# Reshaping a nanobody against a late embryogenesis abundant protein

The starting design is a 119-residue nanobody that has no reliable modelled position on its target, a late embryogenesis abundant protein from Flavobacteriales (possibly just one domain of it). Every structure and binding outcome here comes from computation, not measurement.

Target sequence: MKNLKYIAIGLGSFLGIRYLLSLKRAGEKVVIKVSGQRDQITAQGISIRIHYNIQNPTRATIKMTPPLIKLSSGGQLLASSTMQEVEIPSSVKDAKGRIIMNAFAETGNITTKILVPWLSVVAISPQLLTRLQSNDPADKVKIDIETFTQLFTMAGDYPYQEKTSVSL

Starting binder: QVQLQESGGGLVQAGGSLRLSCAASGSIFILDIMGWYRQAPGKLRELVAAITSNGNTKYADSVKGRFTISRDNAKNTVYLQMNSLKAEDTAVYYCNALRIVNNRILLYWGQGTQVTVSS

Folding the sequences together gives this model.
């Protein structure tokens, strides 16, 4: 109830406007740290392990939908063109399933795995198969990781997208 | 060693059909993915169709509904039924296969078979 009380007090003043602007900039300042590596080569495909740390660097509480991941290389989709949800263990969620990120909170290091089917790889090129299994640094493949979520703040609701490239 | 041998290419009139075959010899193992690529003069080699050992398929958009890939795992043979052929289907067609062994992928190519579609 304190958060609702402070919001109500601020809405009628110049300080209320500055608080609302701070909440809007919090959405623009959400920090998503992403890294990835090869995990396992299997008969079905190559699994890629992706590490996330999502940070709320602000004093305001932010809610977000569970993030979705899309992988690509050279502008072409690697996974089966479906986005995959990122599981965030031990997250506190509201009744709608939105993840609650308190002031200055972070998720810590979270790990998810994405299977890239061999059929998706060969549809791009057979040479990509060789490079993805190679340990030679010259054969590393640039993979684009796109992360999608919806942020919910007192100043408004925003779609959020982050694109990060890793070398595998 | 595994060797891939294509057959069934040739000259055909537009609107006609051809059936390509590719037999893998020198392997007692089922190949995990087999497929067909094609290359026209002055163009890059492109996927036509691929099929996994358990029957999942992928087709290039340009051939969907006209071409059908199938395989016989007991014979280590892949087939490409090409119907409603067009002049733009003219190319050298290459058989391709891969085998996944532990954490490595072994890639095999055939020598290619010419398909020519006359108008």
């Amino acid at each position: 109830m304190k958060n609702l009380k402070y919001i109500a007090i601020g809405l009628g003043s110049f300080l209320g406007i500055r608080y609302l602007l701070s909440l809007k900039r919090a959405g623009e300042k959400v920090v998503i740290k992403v890294s990835g590596q090869r995990d396992q080569i299997t008969a079905q495909g190559i699994s890629i392990r992706i590490h996330y740390n999502i940070q709320n660097p602000t004093r305001a509480t932010i809610k977000m939908t569970p993030p979705l991941i899309k992988l690509s290389s050279g502008g072409q989709l690697l996974a089966s063109s479906t986005m995959q949800e990122v599981e965030i263990p031990s997250s506190v969620k509201d009744a709608k399933g939105r993840i609650i990120m308190n002031a200055f909170a972070e998720t810590g290091n979270i790990t998810t795995k994405i299977l890239v089917p061999w059929l998706s790889v060969v549809a791009i090129s057979p040479q990509l198969l060789t490079r993805l299994q190679s340990n030679d640094p010259a054969d590393k493949v640039k993979i684009d990781i796109e992360t999608f979520t919806q942020l919910f703040t007192m100043a408004g609701d925003y779609p959020y997208q982050e694109k990060t490239s890793v070398s595998l | 060693q595994v060797q891939l041998q294509e057959s069934g290419g040739g000259l055909v009139q537009a609107g006609g059909s051809l059936r390509l075959s590719c037999a893998a010899s020198g392997s007692i193992f089922i190949l995990d993915i087999m497929g067909w690529y094609r290359q026209a003069p002055g163009k890059l080699r492109e996927l036509v169709a691929a099929i996994t050992s358990n029957g999942n398929t992928k087709y290039a958009d340009s051939v969907k509904g006209r071409f059908t890939i199938s395989r016989d795992n007991a014979k280590n043979t892949v087939y490409l039924q090409m119907n409603s052929l067009k002049a733009e289907d003219t190319a050298v067609y290459y058989c391709n296969a891969l085998r996944i062994v532990n954490n490595r992928i072994l890639l095999y190519w055939g020598q290619g078979t010419q398909v020519t579609v006359s108008s």

Residues are numbered sequentially along each chain, not by an antibody scheme.

## 1. Lys58 to Arg, Ile100 to Val

The binder's Lys58 lies in CDR2 and Ile100 in CDR3, neither with dependable contacts. With both replacements, the binder is predicted to bind more strongly, and this candidate becomes the running best.

Arg58 rests against the target's helical Leu119 and Ala123, while Val100 nestles against its Thr42, Ala43 and Trp118. Arginine's long stem can cover nonpolar surface, and compact valine may suit the junction of strand and helix. Either could drive the gain.

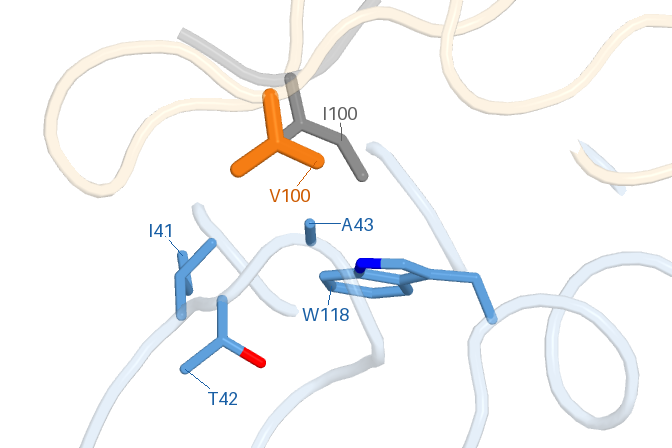
Ile100 to Val near the target's Ile41, Thr42, Ala43 and Trp118, with the old side chain gray, the new one orange and target residues blue. Here and below, any dashes link polar atoms that lie close in one sampled model; the text follows the consensus of the predictions, so the two can differ.

## 2. Ala50 to Trp, Asn103 to Trp

Ala50 in CDR2 grazes the target's Leu119 and Val122, and Asn103 in CDR3 brushes its Gln40 and Ile41. Set against the running best, the double tryptophan variant has far inferior predicted binding.

The model can no longer place it reliably. Light contact need not mean spare room, and either large ring may crowd the interface.

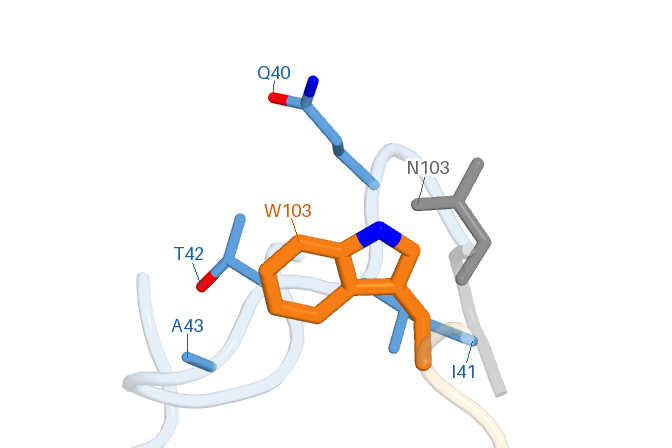
Asn103 to Trp beside the target's Gln40, Ile41, Thr42 and Ala43.

## 3. Leu98 to Gln, Asn103 to Arg, Leu107 to Ile

In CDR3, Leu98 leans on the target's Leu129, Asn103 skims its strand, and Leu107 grazes its Pro126, Leu129 and Thr130. Carrying these replacements, the binder greatly underperforms the running best in predicted binding.

No dependable pose remains. Polar glutamine against a nonpolar patch, or long arginine beside the strand, seems likelier to be responsible than the conservative change at 107.

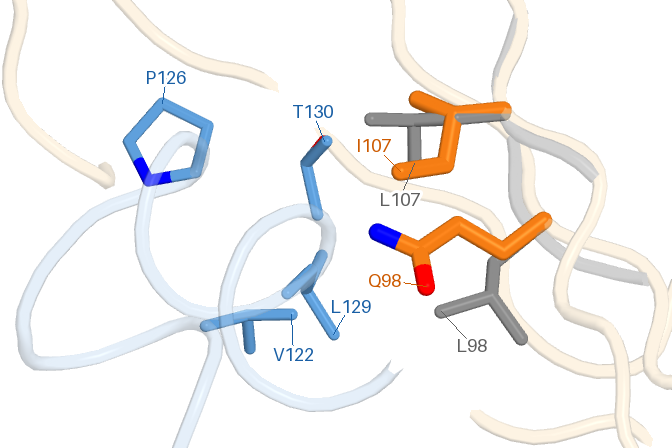
Leu107 to Ile and Leu98 to Gln, overlaid on the earlier pose, with the target's Val122, Pro126, Leu129 and Thr130.

## 4. Thr57 to Ile, Leu98 to Tyr, Leu107 to Tyr

Thr57 in CDR2 lightly touches the target's Leu119, while the binder's two leucines share its Leu129. These replacements severely compromise predicted affinity.

The placement becomes uncertain. Two aromatic rings may not fit against the same stretch of helix, though Ile57 could also contribute.

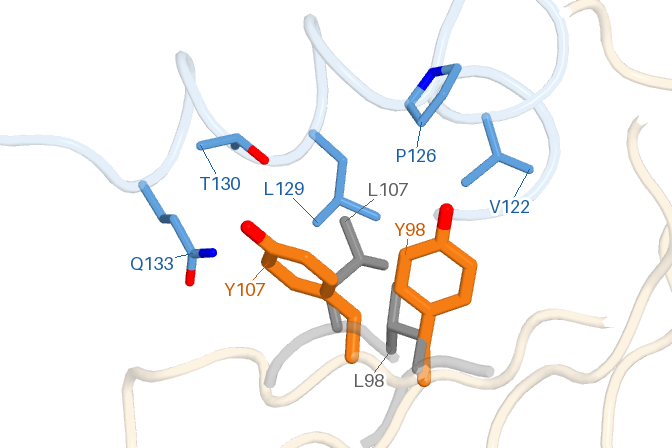
Leu98 to Tyr and Leu107 to Tyr near the target's Val122, Pro126, Leu129 and Gln133.

## 5. Thr52 to Ile, Val100 to Met

Thr52 in CDR2 sits against the target's Leu119, and Val100 meets its Thr42, Ala43 and Trp118. If the binder takes both replacements, it is expected to bind much less strongly.

It finds no convincing position. Both new side chains are hydrophobic but larger, suggesting that fit matters more than added nonpolar surface.

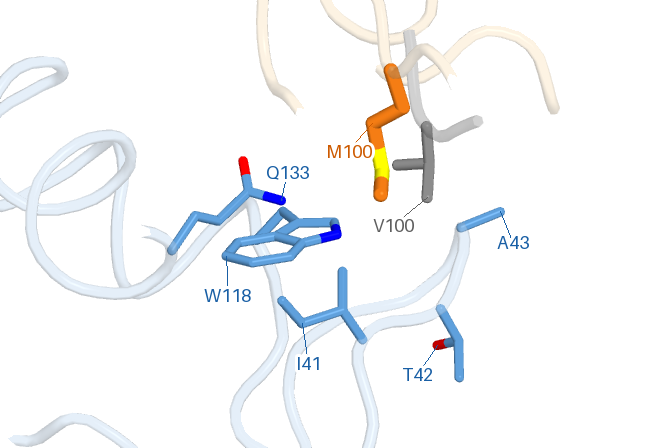
Val100 to Met among the target's Ile41, Thr42, Ala43 and Trp118.

## 6. Ala50 to Val, Thr52 to Tyr, Leu107 to Met

The binder's Ala50 and Thr52 both face the target's Leu119, and Leu107 brushes the helix around its Leu129. Compared with the running best, this variant's modelled binding is far inferior.

No trustworthy complex emerges. Enlarging two neighboring CDR2 residues may push the helix away, while the effect of Met107 cannot be separated out.

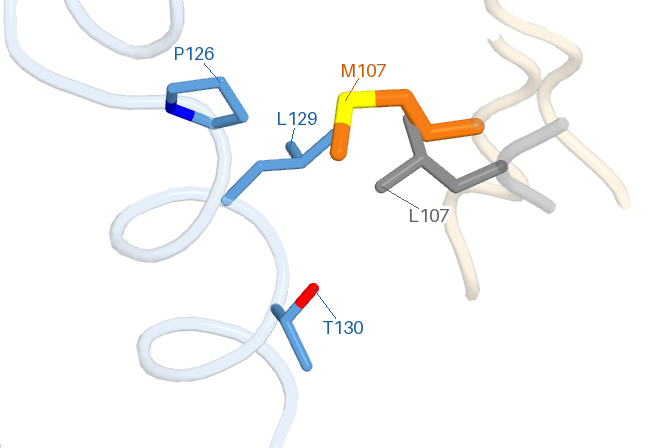
Leu107 to Met beside the target's Pro126, Leu129 and Thr130.

## 7. Asp32 to Pro, Ala50 to Asn

Asp32 in CDR1 just reaches the target's loop residue Ala43, and Ala50 skims its Leu119 and Val122. This candidate falls far behind the running best in predicted binding.

Its position is unresolved. Proline may distort CDR1, and asparagine brings extra bulk and polarity to a nonpolar surface.

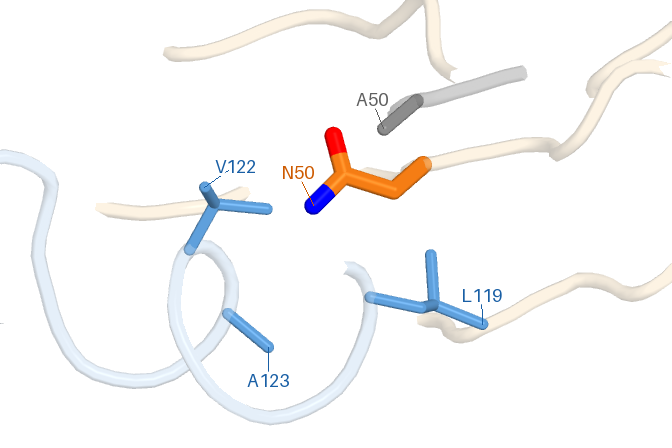
Ala50 to Asn facing the target's Leu119, Val122 and Ala123.

## 8. Ile33 to Lys, Thr52 to Val, Arg58 to Lys

Ile33 in CDR1 lies against the target's Trp118. Thr52 and Arg58 cover its Leu119, with Arg58 also reaching its Ala123. Together, the replacements sharply reduce computed affinity.

The model settles on no pose. Burying a charge at 33 could be costly, but the loss of threonine's hydroxyl or arginine's broad tip may also matter.

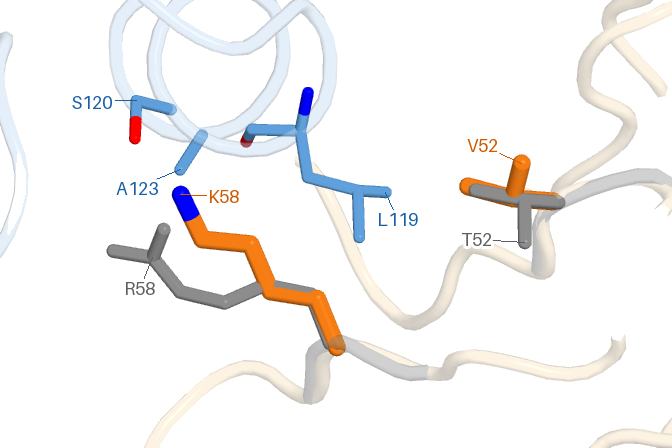
Arg58 to Lys and Thr52 to Val, overlaid on the earlier pose, with the target's Leu119, Ser120 and Ala123.

## 9. Thr52 to Lys, Thr57 to Val, Arg58 to Lys

All three CDR2 residues meet the target's Leu119, Thr57 only lightly. Edited this way, the binder is predicted to bind far more weakly.

It has no reliable placement. A long, charged lysine at 52 seems a poor partner for leucine, although the whole cluster changes at once.

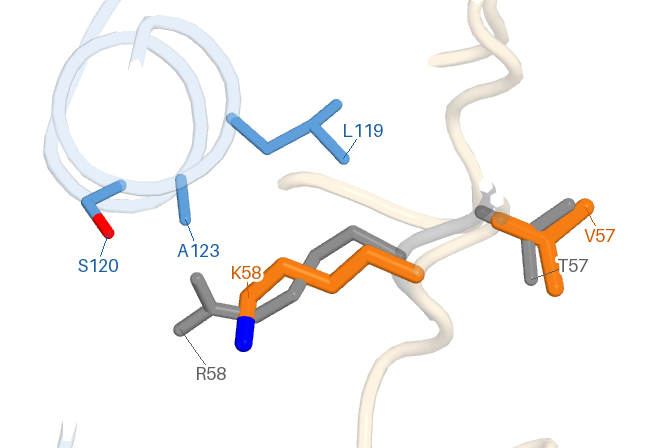
Arg58 to Lys and Thr57 to Val near the target's Leu119, Ser120 and Ala123.

## 10. Asp32 to Glu, Ala50 to Val, Leu98 to Val

The binder's Asp32 grazes the target's Ala43, Ala50 skims its Leu119 and Val122, and Leu98 contacts its Leu129. Against the running best, this variant's predicted binding is much poorer.

Despite conservative chemistry, no clear pose survives. Valine may be too bulky at 50 or too short at 98, and Glu32 remains a suspect too.

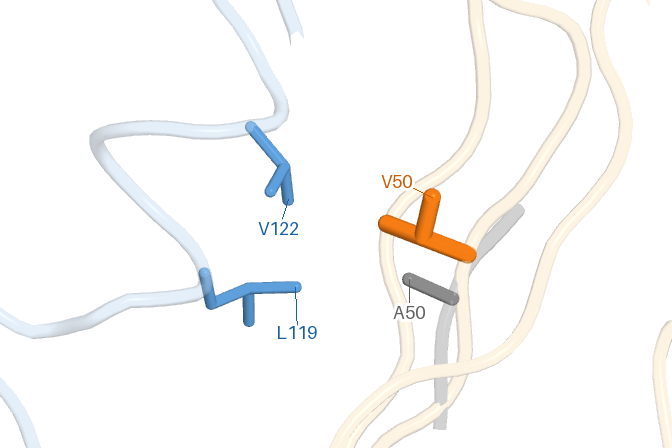
Ala50 to Val beside the target's Leu119 and Val122.

## 11. Thr52 to Lys, Ile105 to Gln

Thr52 rests on the target's Leu119. Ile105 in CDR3 lies against its Trp118, Leu129 and Gln133, hydrogen bonding to the last through the binder's backbone. With these replacements, the binder trails the running best badly in modelled binding.

It cannot be placed with confidence. Both changes increase polarity against largely hydrophobic partners, a plausible cause.

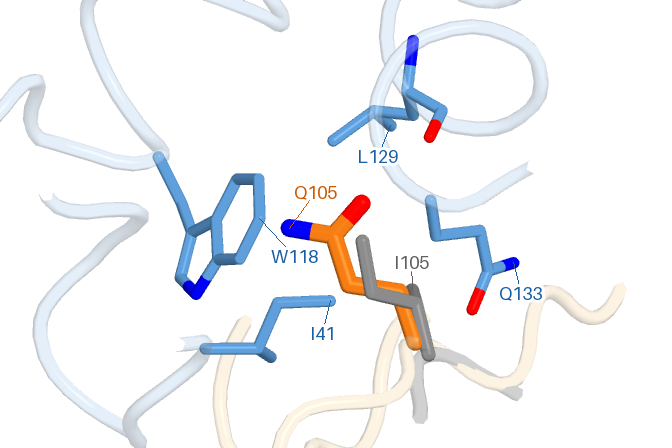
Ile105 to Gln, overlaid on the earlier pose, with the target's Ile41, Trp118, Leu129 and Gln133.

## 12. Ile28 to Asp, Ile33 to Val

In CDR1, Ile28 makes no lasting target contact, while Ile33 meets the target's Trp118. The pair boosts predicted affinity and is carried forward as the running best.

Asp28 stays out of the interface, and Val33 keeps the tryptophan contact. The binder's Asp32 now settles against the target's Ala43, Leu98 against Trp118, and Leu107 against Leu129, although framework Tyr37 loses a hydrogen bond to the target's Val122 backbone. The smaller valine may let its neighbors approach, but Asp28 could contribute indirectly.

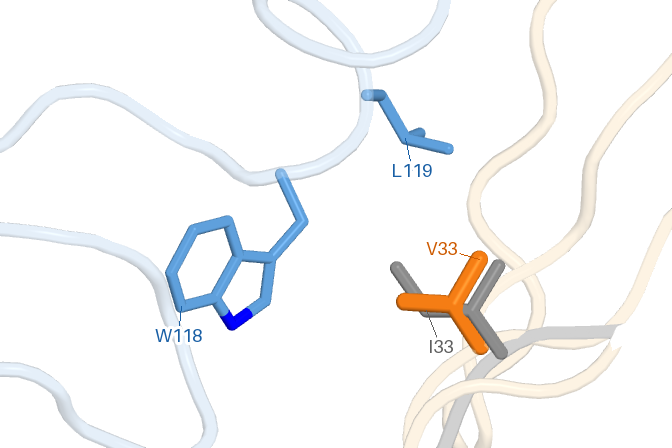
Ile33 to Val beside the target's Trp118 and Leu119.

## 13. Arg58 to Lys, Ile105 to Pro, Leu107 to Gln

Arg58 covers the target's Leu119 and Ala123. Ile105 touches its Ile41, Trp118, Leu129 and Gln133, and Leu107 its Leu129. If all three are replaced, the binder is expected to bind much less strongly.

Lys58 keeps the same partners. Pro105 loses the target's Ile41 and the backbone hydrogen bond to its Gln133, perhaps because proline has no amide hydrogen. Gln107 touches the target's Pro126 and Leu129 and hydrogen bonds to the Pro126 backbone, and the binder's Tyr37 regains its bond. However, the binder's Asp32, Val33 and framework Leu47 lose their packing, which the new bonds apparently cannot offset.

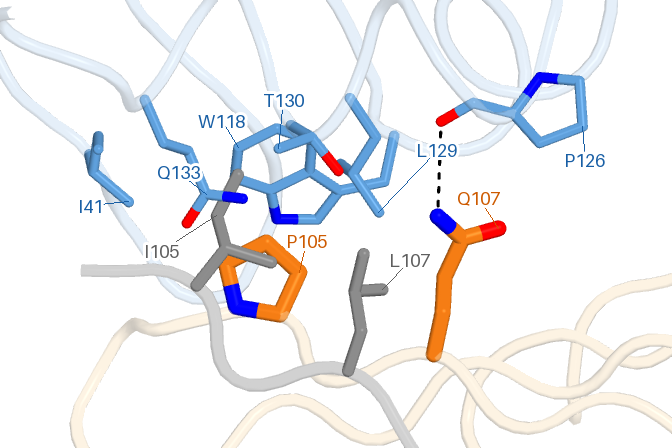
Ile105 to Pro and Leu107 to Gln near the target's Ile41, Trp118, Pro126, Leu129 and Gln133.

## 14. Asp32 to His, Arg104 to Tyr

Asp32 sits against the target's Ala43, and Arg104 in CDR3 brushes its Ile41 and Gln133. Set beside the running best, this variant has far inferior computed binding.

His32 keeps its partner, Tyr104 grazes only the target's Gln133, and the binder's Leu47 loses the target's Val122. These modest changes do not explain so large a drop.

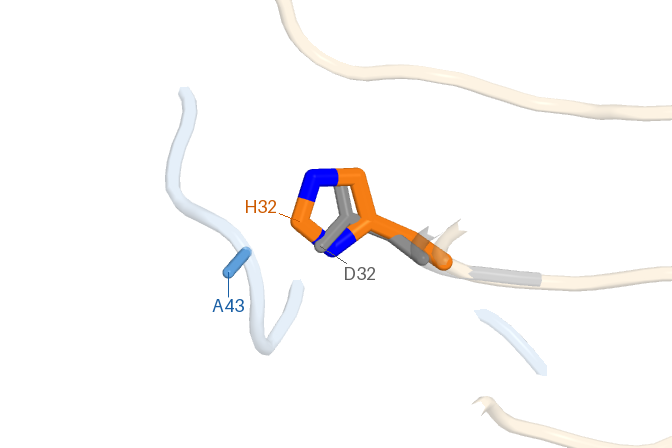
Asp32 to His beside the target's Ala43.

## 15. Leu98 to Gly, Val100 to Tyr

Leu98 spans the target's Trp118 and Leu129, while Val100 contacts its Ile41, Thr42, Ala43 and Trp118. Carrying both replacements, the binder underperforms the running best in predicted binding.

The pose shifts. Gly98 only grazes the target's Trp118, and Tyr100 leaves that ring, keeping its other partners and hydrogen bonding to the Ile41 backbone. Elsewhere, the binder gains contacts with the target's Leu119 and loses others at Ala43 and Pro126. Weaker coverage of the tryptophan is a likely cost.

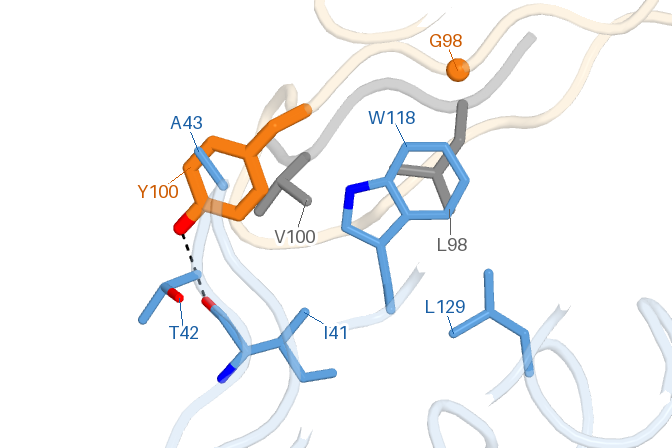
Val100 to Tyr and Leu98 to Gly among the target's Ile41, Thr42, Ala43, Trp118 and Leu129.

## 16. Arg58 to Leu, Ile105 to Arg

Arg58 lies over the target's Leu119 and Ala123, and Ile105 bridges its Ile41 and the helical surface around Trp118 and Leu129. These replacements severely compromise modelled affinity.

No credible pose remains. Arginine at 105 would bring charge into a hydrophobic cluster, while leucine at 58 lacks arginine's reach and hydrogen bond donors.

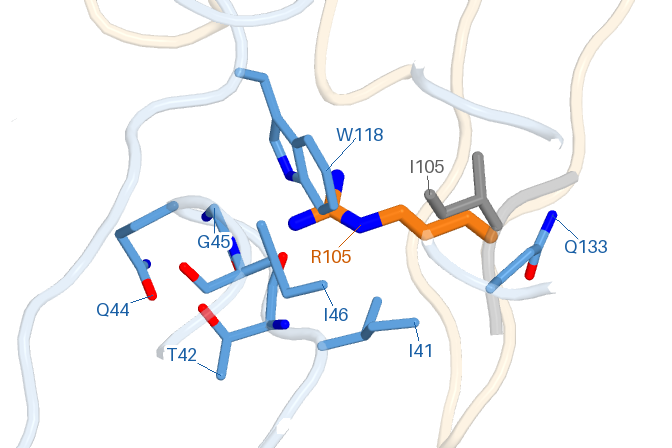
Ile105 to Arg, overlaid on the earlier pose, with the target's Ile41, Thr42, Ile46, Trp118 and Gln133.

## 17. Val33 to Ile, Ala50 to Ile

Val33 contacts the target's Trp118, and Ala50 skims its Leu119 and Val122. With isoleucine at both positions, the binder is predicted to bind far less strongly.

Its placement is again uncertain. An earlier running best accommodated Ile33, so crowding at 50 is the likelier cause.

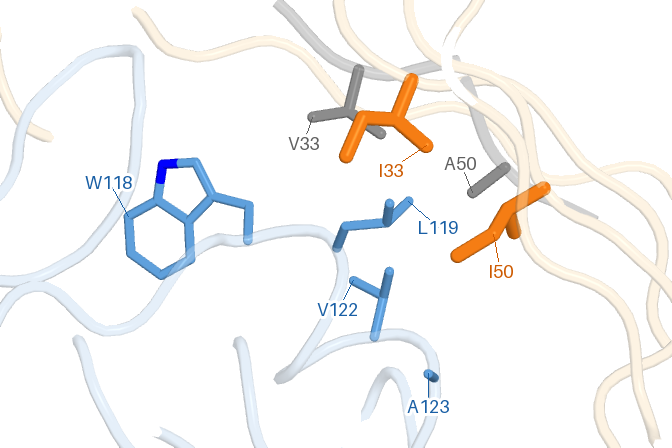
Ala50 to Ile and Val33 to Ile near the target's Trp118, Leu119, Val122 and Ala123.

## 18. Leu31 to Phe, Asn96 to Leu, Leu107 to Ile

Leu31 in CDR1 and Asn96 at the base of CDR3 make no lasting target contacts, while Leu107 rests on the target's Leu129. Compared with the running best, this variant has superior predicted binding and takes its place.

Phe31 stays clear of the target, and Leu96 brushes its Leu129. Ile107 contacts the target's Leu129 and Gln133, taking over from Ile105 the backbone hydrogen bond to Gln133. The binder's Leu98 loses the target's Leu129, but Tyr37 and Arg58 hydrogen bond to the backbone of the target's Val122 and Leu119, respectively, and framework Arg45 meets its Pro126.

The binder may sit more snugly along the helix. No single replacement earns the credit, and Ile107 also appeared, with different companions, in unsuccessful candidate 3.

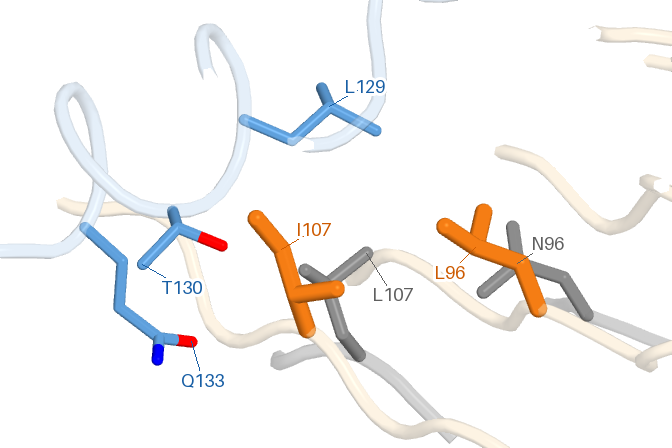
Leu107 to Ile and Asn96 to Leu near the target's Leu129, Thr130 and Gln133.

## The final design

The best design overall is candidate 18, which also inherits the replacements of candidates 1 and 12. It is predicted to bind far better than the start, with moderate confidence in the interface.

Final binder: QVQLQESGGGLVQAGGSLRLSCAASGSDFIFDVMGWYRQAPGKLRELVAAITSNGNTRYADSVKGRFTISRDNAKNTVYLQMNSLKAEDTAVYYCLALRVVNNRILIYWGQGTQVTVSS

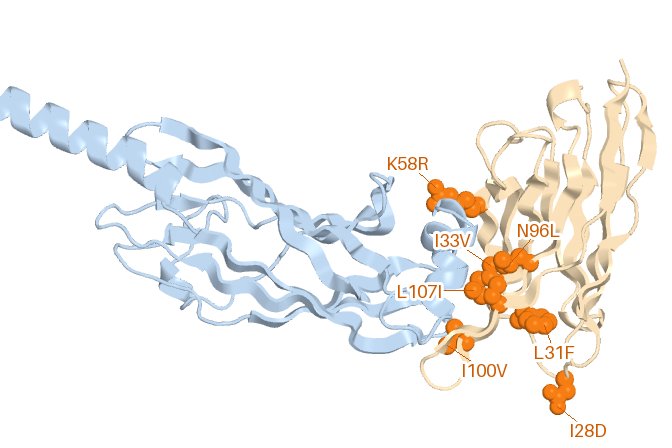
The final complex, with the target pale blue, the binder pale orange and side chains that differ from the start as orange spheres.

## What this target wants

The predictions favor aliphatic side chains around the target's Trp118, supplied by the binder's Val33, Leu98, Val100 and Ile105. Val100 and Ile105 also reach the target's strand at Ile41, whose backbone hydrogen bonds to the binder's Asn103. Nearby, the binder's Asp32 meets the target's Ala43, and Ile107 covers its Leu129 and Gln133.

At the target's Leu119, the models favor small residues at binder positions 50 and 52, alanine and threonine, with arginine at 58 for both packing and hydrogen bonding. Framework residues Tyr37, Arg45, Leu47 and Trp109 cover the target's Val122, Ala123 and Pro126 and seem worth preserving.

The predictions discourage enlarging binder positions 50, 52 or 100, placing polar or charged side chains at 33, 98 or 105, and trading nonpolar packing for an extra hydrogen bond. Because every candidate combines replacements, these preferences remain inferences about individual positions.